Designing a minibinder against a MarR family transcriptional regulator

The target was a MarR family transcriptional regulator: MYESERIVSHDHRHGDTSDHYGQSANPDSAAEIALILSRQLSVYMAASQAALAEKLGISLTELKALDLVQEFDALPTGQLGQLLGISWGGATALINRLEAAGYVQRGRHPLDRRVIVIRPVAERLRELDRARRAATEEVQFLSRQYDAQQLHIVQAFLAQYARTLRHDTLMWLQSRHGGMQDESL

The starting binder was: DDDDFEFSEEEIEEAKEYIERYVEKLKRRGDDKIAAQLAWLLSLNDSEFLAALLDYKDSGYFDFLILADDQ

Folding the sequences together gives this model.
Amino acid sequence: MYESERIVSHDHRHGDTSDHYGQSANPDSAAEIALILSRQLSVYMAASQAALAEKLGISLTELKALDLVQEFDALPTGQLGQLLGISWGGATALINRLEAAGYVQRGRHPLDRRVIVIRPVAERLRELDRARRAATEEVQFLSRQYDAQQLHIVQAFLAQYARTLRHDTLMWLQSRHGGMQDESL
Amino acid sequence: DDDDFEFSEEEIEEAKEYIERYVEKLKRRGDDKIAAQLAWLLSLNDSEFLAALLDYKDSGYFDFLILADDQ
């Protein structure tokens, strides 16, 4: 009964994870950064995008499409639908609305003229670009609390994290691109 | 043009400008090694540039950029 019950009671062991009691309440910086990136920023960036879409008079999905088109500069039409998680027909209708509003135009990929892509119309997207600059100015104001070395470290970490996410995204698109060719009937 | 196998002089310039913009994005993101690898394409004359582009053309246009992006 001695440690046999303590072996059974090792379901009661403390310290098997850092999240069960006070030990988990003292997060290291990496764990807190991960929570910030994975949830807090995701939630508030989504809310911020919804507010911007309302200000621009377009849907949130339309704003997300415009962001993707600007990020990729020459985004194949099928990949836009995949990135947005909508059907091919939904993506076509969305692109038609954005093109009619003058935000985007169909064209040919600069490196493969057989590929039809969606390209941003920079002059028409000036309002979105200005809204992003306002957020950039806020970051610059907040950054006054940090020295150059501290900001460089933050920049390097965020750039590396964004690169990882972009790589995963492109790999995912590649896997679906092969299947997309087979299923684009 | 009967086929898309050749780029006009204007189309070569557009392709190089696209690569230049992508190289600048990579530099801002801290991807200096990958940026240098892609910038090598810009150092080629037009015929060498097109030959390099054609080597990756049928492997997926995004695949070319992805290969240069990571590592």
């Amino acid at each position: 009964m001695y440690e046999s019950e303590r072996i059974v009671s090792h379901d009661h062991r403390h310290g098997d994870t850092s999240d069960h009691y006070g030990q988990s309440a003292n997060p290291d910086s990496a764990a807190e950064i991960a929570l910030i990136l994975s949830r807090q920023l995701s939630v508030y960036m989504a809310a911020s995008q919804a507010a911007l879409a309302e200000k621009l008079g377009i849907s949130l999905t339309e704003l997300k499409a415009l962001d993707l088109v600007q990020e990729f500069d020459a985004l194949p039409t099928g990949q836009l639908g995949q990135l947005l998680g909508i059907s091919w027909g939904g993506a076509t209708a969305l692109i038609n609305r954005l093109e009619a509003a003058g935000y985007v135009q169909r064209g040919r990929h600069p490196l493969d003229r057989r590929v039809i892509v969606i390209r941003p119309v920079a002059e028409r997207l000036r309002e979105l670009d200005r809204a992003r600059r306002a957020a950039t100015e806020e970051v610059q104001f907040l950054s006054r609390q940090y020295d150059a070395q501290q900001l460089h470290i933050v920049q390097a970490f965020l750039a590396q994290y964004a690169r990882t996410l972009r790589h995963d995204t492109l790999m995912w698109l590649q896997s679906r691109h092969g299947g997309m060719q087979d299923e684009s009937l | 043009d009967d086929d898309d196998f050749e780029f006009s002089e204007e189309e070569i310039e557009e392709a190089k400008e696209y690569i230049e913009r992508y190289v600048e994005k990579l530099k801002r993101r801290g991807d200096d090694k990958i940026a240098a690898q892609l910038a090598w394409l810009l150092s080629l004359n037009d015929s060498e540039f097109l030959a390099a582009l054609l080597d990756y053309k049928d492997s997926g246009y995004f695949d070319f950029l992805i290969l240069a992006d990571d590592q």

All structures and effects on binding described here were predicted by computer, not measured.

The first round put phenylalanine in place of the binder's Leu26 and leucine in place of Arg29, both in its first helix. Neither old residue had contacts to speak of, since the starting design could not be docked reliably. Predicted affinity increased greatly, and this variant became the parent sequence. Phe26 lay against the target's Arg166, and Leu29 against its Ala162 and Arg163. Removing a positive charge near these arginines and offering their long stems a nonpolar surface probably helped, though the credit cannot be divided between the replacements.

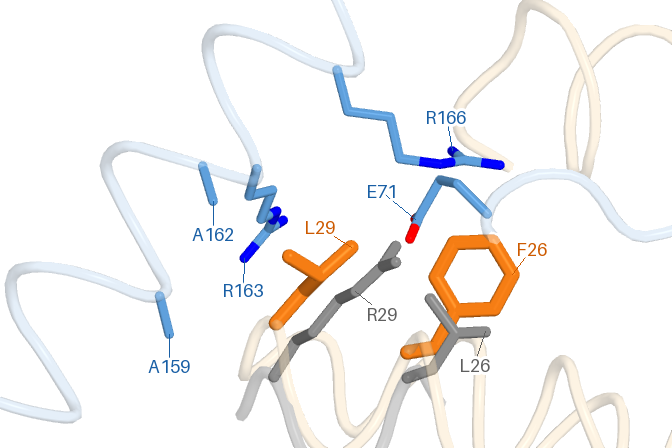
Phe26 and Leu29 near the target's Ala162, Arg163 and Arg166, with old side chains gray, new ones orange and target residues blue. Only one of the repeated predictions is pictured each time, with dashes for its possible hydrogen bonds; only those that persist from model to model count as bonds in the text.

Next came lysine in place of Glu6, whose backbone hydrogen-bonded to the target's Arg113, and tyrosine in place of Phe62, which rested on the target's Leu111. Predicted affinity decreased sharply. The binder shifted, leaving Lys6 without a stable partner and Tyr62 against the target's Pro76, Gln79, His109 and Val115. Either a positive charge near Arg113 or a hydroxyl at a nonpolar contact could have been responsible.

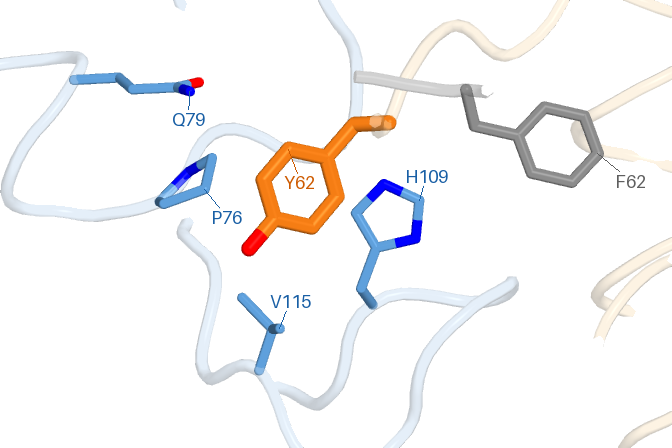
Tyrosine in place of Phe62 by the target's Pro76, Gln79, His109 and Val115, with the old binder overlaid on the new pose.

Round three tried glutamate in place of Tyr18, a first-helix residue whose ring spanned the target's Asp73, Ala74, His109, Pro110 and Leu111. There was a large decrease in predicted affinity, and no reliable binding mode remained. The ring had bridged two target loops, which a smaller, charged side chain presumably could not do.

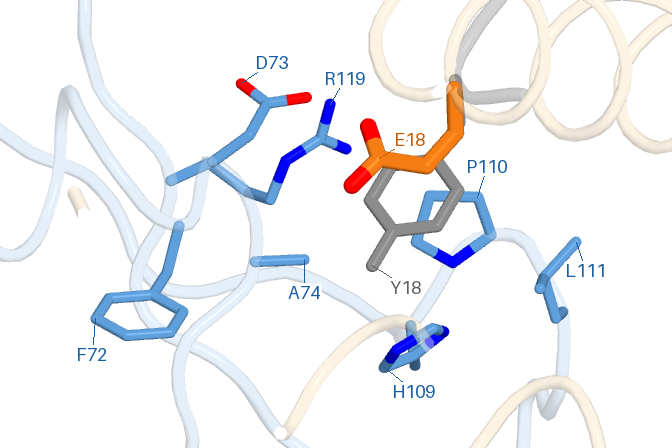
Glutamate in place of Tyr18, overlaid on the earlier pose near the target's Asp73, Ala74, His109, Pro110 and Leu111.

With methionine in place of Ala15, a nearby residue that only grazed the target's Pro110 and Leu111, predicted affinity decreased steeply. Met15 did pack against Leu111, but the binder's Glu11 lost its packing with the target's Arg113. The longer side chain may have propped the helix away from this loop.

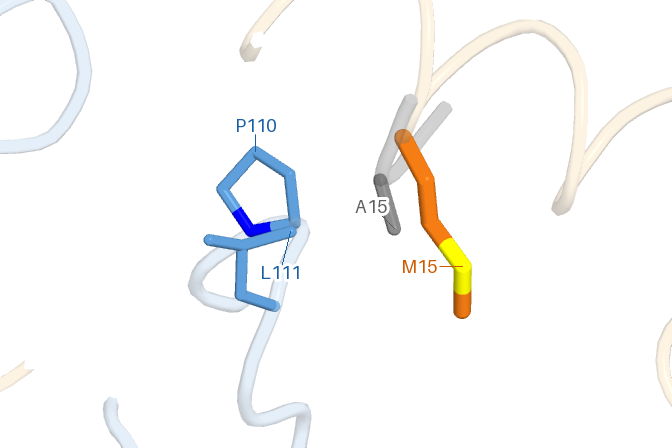
Methionine in place of Ala15 beside the target's Pro110 and Leu111.

The fifth round combined glutamine in place of Arg21, threonine in place of Arg28 and methionine in place of Phe62. Arg21 had formed a salt bridge with the target's Asp73, close to its Arg119, while Arg28 brushed the target's Ala159 and Phe62 met its Leu111. Predicted affinity decreased heavily and the docking became uncertain. Loss of the salt bridge or of the aromatic ring was a plausible cause, but neither was tested alone.

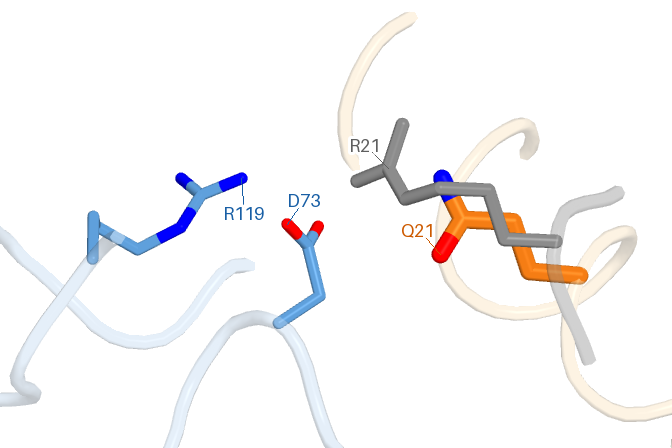
Glutamine in place of Arg21 near the target's Asp73 and Arg119.

Round six placed glutamine in place of Tyr18, the ring lying between the target's Asp73 and Leu111 loops. The decrease in predicted affinity was large, again without a dependable pose. Since neutral glutamine fared like glutamate, the missing aromatic surface explained both results better than charge did.

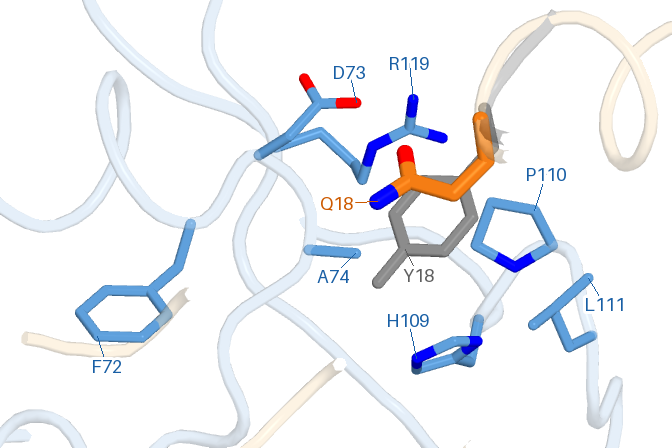
Glutamine in place of Tyr18, overlaid on the earlier pose near the target's Asp73, His109, Pro110 and Leu111.

Glutamine in place of Tyr18 was then joined by methionine in place of Tyr22 and asparagine in place of Asp31. Tyr22 had hydrogen-bonded to the backbone of the target's Phe72, and Asp31, in the loop after the first helix, had a salt bridge to its Arg163. Predicted affinity decreased greatly, with no settled complex. Gln18 had done as much alone, so little could be learned about the other two.

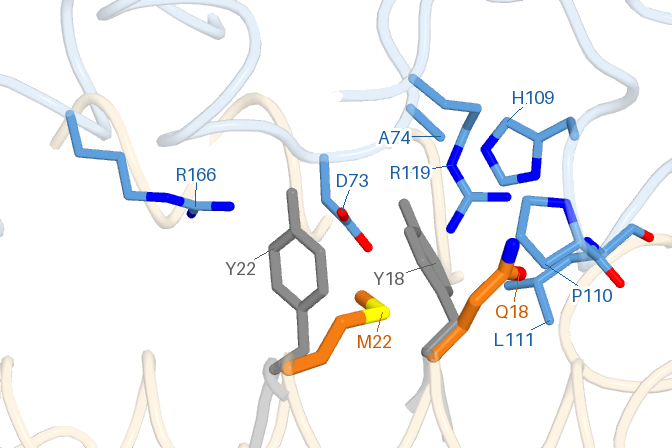
Glutamine in place of Tyr18 and methionine in place of Tyr22, overlaid on the earlier pose near the target's Asp73, Leu111 and Arg166.

The eighth round had glutamate in place of Asp31, the partner of the target's Arg163, and methionine in place of Leu67, which touched the target's Leu170 from the binder's C-terminal tail. Predicted affinity was essentially unchanged, and the parent sequence was kept. Glu31 preserved the salt bridge, while Met67 reached the target's Phe72, Leu75, Gln79, Leu170 and Leu173. Both retained the original chemistry, which probably explained the tolerance, and the wider contact brought no evident gain.

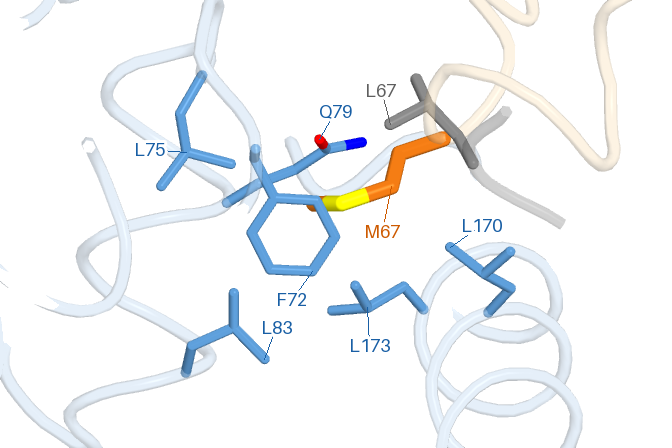
Methionine in place of Leu67 among the target's Phe72, Leu75, Gln79, Leu170 and Leu173.

Tryptophan in place of Asp31 followed, at that same contact with the target's Arg163. Predicted affinity decreased markedly, and the binder could no longer be positioned with confidence. A bulky ring with no negative charge seemed a poor substitute where both acids had served.

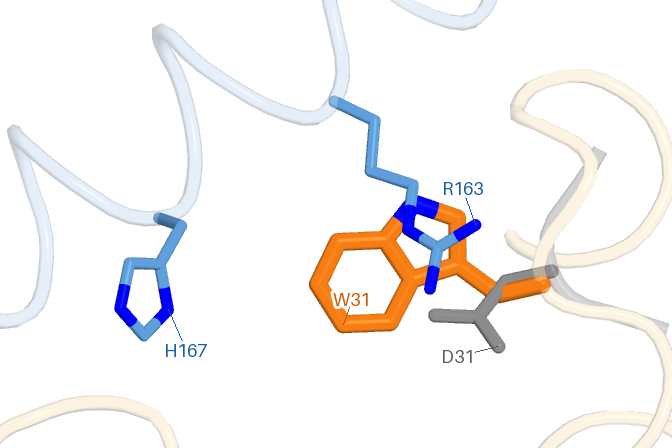
Tryptophan in place of Asp31, overlaid on the earlier pose near the target's Arg163 and His167.

Round ten used glutamine in place of Glu6, with its backbone bond to the target's Arg113, and isoleucine in place of Ala15, at the edge of the target's Pro110 and Leu111. A large decrease in predicted affinity resulted, and the pose was unresolved. Crowding at position 15 would agree with the methionine result, although losing the charge of Glu6 may also have mattered.

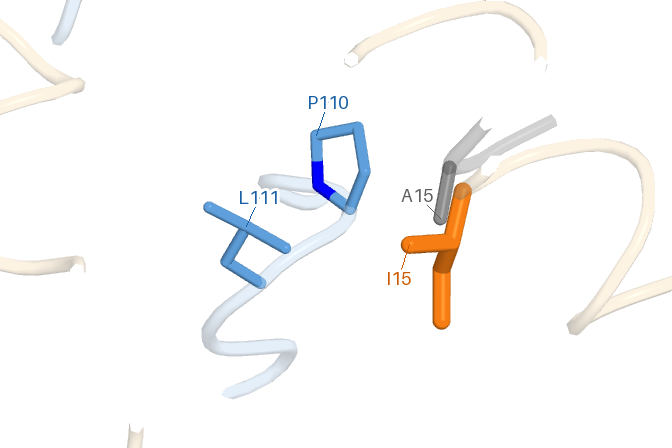
Isoleucine in place of Ala15 beside the target's Pro110 and Leu111.

Lysine in place of Glu14 altered a first-helix residue that had been salt-bridged to the target's Arg119. Predicted affinity decreased substantially. Lys14 merely skimmed the target's Pro110, and the binder's Arg21 stopped packing against the target's Asp73. Reversing the charge had probably turned an attraction into a repulsion.

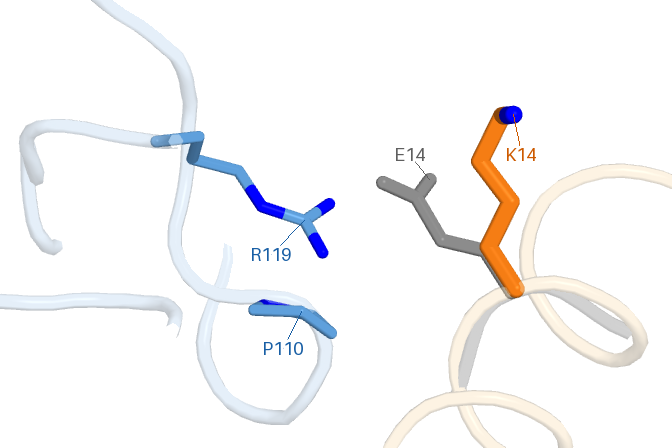
Lysine in place of Glu14 near the target's Pro110 and Arg119.

The twelfth round put leucine in place of Phe5, which made only glancing contact with the target's Arg113 and Arg114 from the N-terminal tail. Predicted affinity increased, and the variant became the parent sequence. Leu5 itself only brushed Arg113. The new contacts were far along the chain, where the binder's Asp63 made a backbone hydrogen bond to the target's Gln174, and Phe64 and Leu67 met the target's Met171 and Pro76, respectively. The local contacts did not explain the gain.

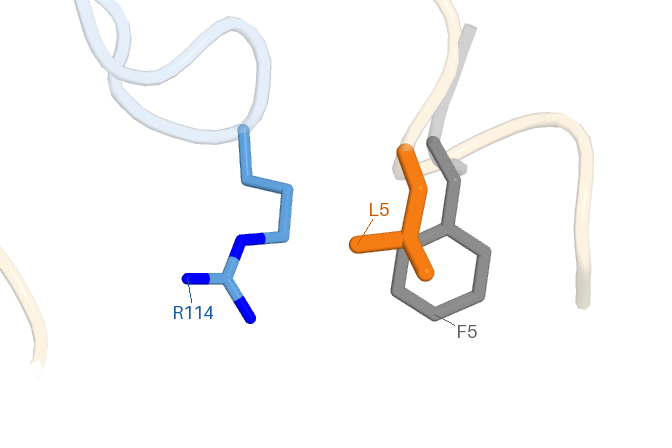
Leucine in place of Phe5 near the target's Arg114.

Then came leucine in place of Ala15, serine in place of Asp31 and glutamate in place of Asp70. Ala15 had sat by the target's Pro110 and Leu111, Asp31 had leaned on its Arg163, and Asp70 had hydrogen-bonded to its Gly78 and His177. Predicted affinity decreased sharply, leaving no trustworthy pose. Enlarging position 15 and removing the acid at 31 both echoed earlier losses, but the cause was not isolated.

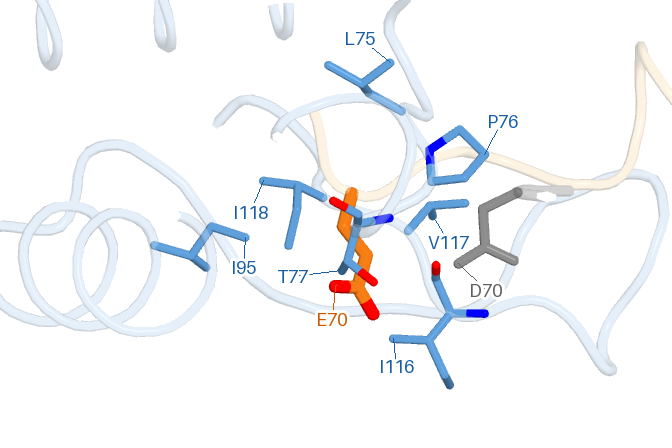
Glutamate in place of Asp70, overlaid on the earlier pose near the target's Leu75, Pro76 and Thr77.

Round fourteen brought glutamate in place of Leu5, serine in place of Leu65 and glutamine in place of Ala68. Leu5 had grazed the target's Arg113, the backbone of Leu65 in the fourth helix had bonded to its Arg166, and Ala68 had rested on its His109. The decrease in predicted affinity was steep. The binder moved, Glu5 still only grazed Arg113, and neither Ser65 nor Gln68 held a lasting contact. Making these nonpolar positions polar may have loosened the packing that set the pose.

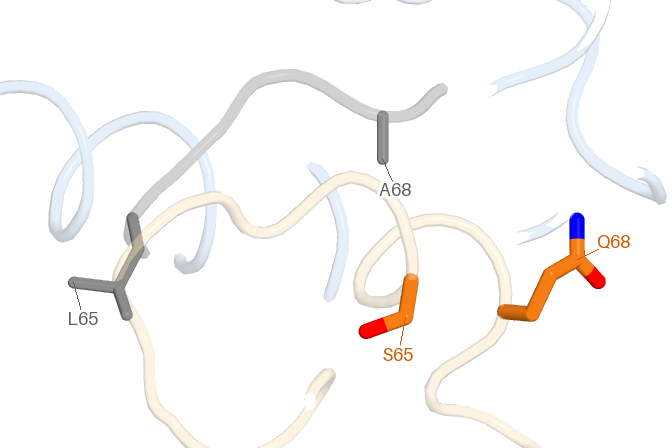
Serine in place of Leu65 and glutamine in place of Ala68, with the old binder overlaid on the new pose.

The next variant carried tryptophan in place of Phe7, glutamine in place of Tyr22 and valine in place of Gln71. Phe7 had lightly touched the target's Pro110 and Leu111, Tyr22 had bonded to the backbone of its Phe72, and Gln71 had lain against its His177. Predicted affinity increased, making this the parent sequence. Trp7 packed against the target's Arg113, Gln22 just reached its Asp73, and Val71 had no persistent partner. The binder's Phe64 and Leu65 gained backbone hydrogen bonds to the target's Arg166 and His109, respectively, though some first-helix packing was lost. An indole against arginine is often favorable and may have contributed, but the replacements were not separated.

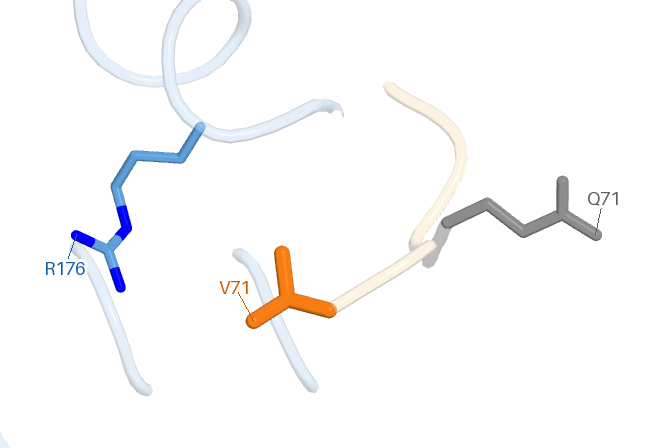
Valine in place of Gln71 near the target's Arg176, with the old binder overlaid on the new pose.

Round sixteen tested arginine in place of Lys57, a third-helix residue lying against the target's Asp112 and near its Arg114. Predicted affinity stayed about level, so the parent sequence stood. Arg57 added a salt bridge to Asp112, but its positive charge remained close to Arg114, which perhaps limited the benefit.

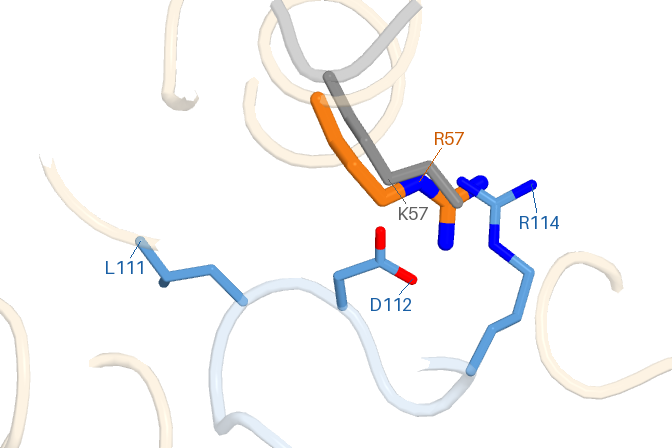
Arginine in place of Lys57 beside the target's Leu111, Asp112 and Arg114.

Another round introduced asparagine in place of Asp3, glycine in place of Asp69 and alanine in place of Asp70. Asp3 had held the target's Arg113 through a salt bridge and hydrogen bonds, and packed against its Asp112 and Arg114. Asp69 had skirted the target's Gly78, Gln79 and Trp88, and Asp70 its His177. Predicted affinity decreased greatly. In the shifted pose Asn3 and Ala70 had no stable contacts, Gly69 just reached the target's Phe72 and Arg166, and the backbone bonds of the binder's Phe64 and Leu65 were gone. Asp3 had the most to lose and was the likeliest cause, although it was never changed alone.

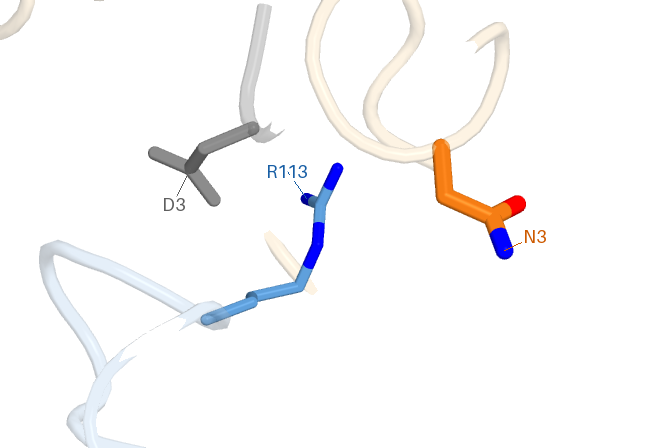
Asparagine in place of Asp3 near the target's Arg113, with the old binder overlaid on the new pose.

The best design was the one from round fifteen, carrying Leu5, Trp7, Gln22, Phe26, Leu29 and Val71. Its predicted affinity was far above that of the start, and its interface was modelled with confidence.

Its sequence was: DDDDLEWSEEEIEEAKEYIERQVEKFKRLGDDKIAAQLAWLLSLNDSEFLAALLDYKDSGYFDFLILADDV

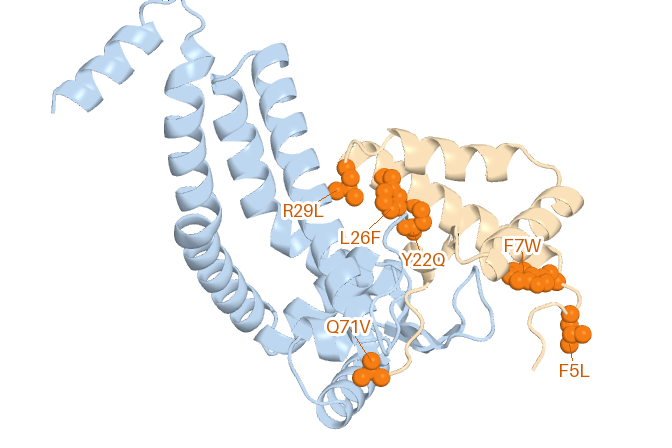
The final complex, with the target pale blue, the binder pale orange and side chains that differ from the start as orange spheres.

Overall, the predictions favored a binder that surrounded the target's loop from His109 to Val115. The binder's Tyr18, Ile19, Leu53, Phe62, Leu65 and Ile66 gathered around the target's Leu111, with an aromatic ring preferred at 18 and a small residue at 15. The target's arginines were best met by acids and broad nonpolar side chains: Asp3, Glu11 and Trp7 at Arg113, Glu14 at Arg119, Leu29 and an acid at 31 at Arg163, and Phe26 at Arg166. The binder's Arg21 paired with the target's Asp73, and leucine or methionine suited position 67, by the target's Phe72 and Leu170. The changes to avoid, on these predictions, were a polar substitute for the ring at 18, extra bulk at 15, tryptophan at 31 and a positive charge at 14, and, less certainly, neutralizing Asp3 or putting polar residues at 65 and 68.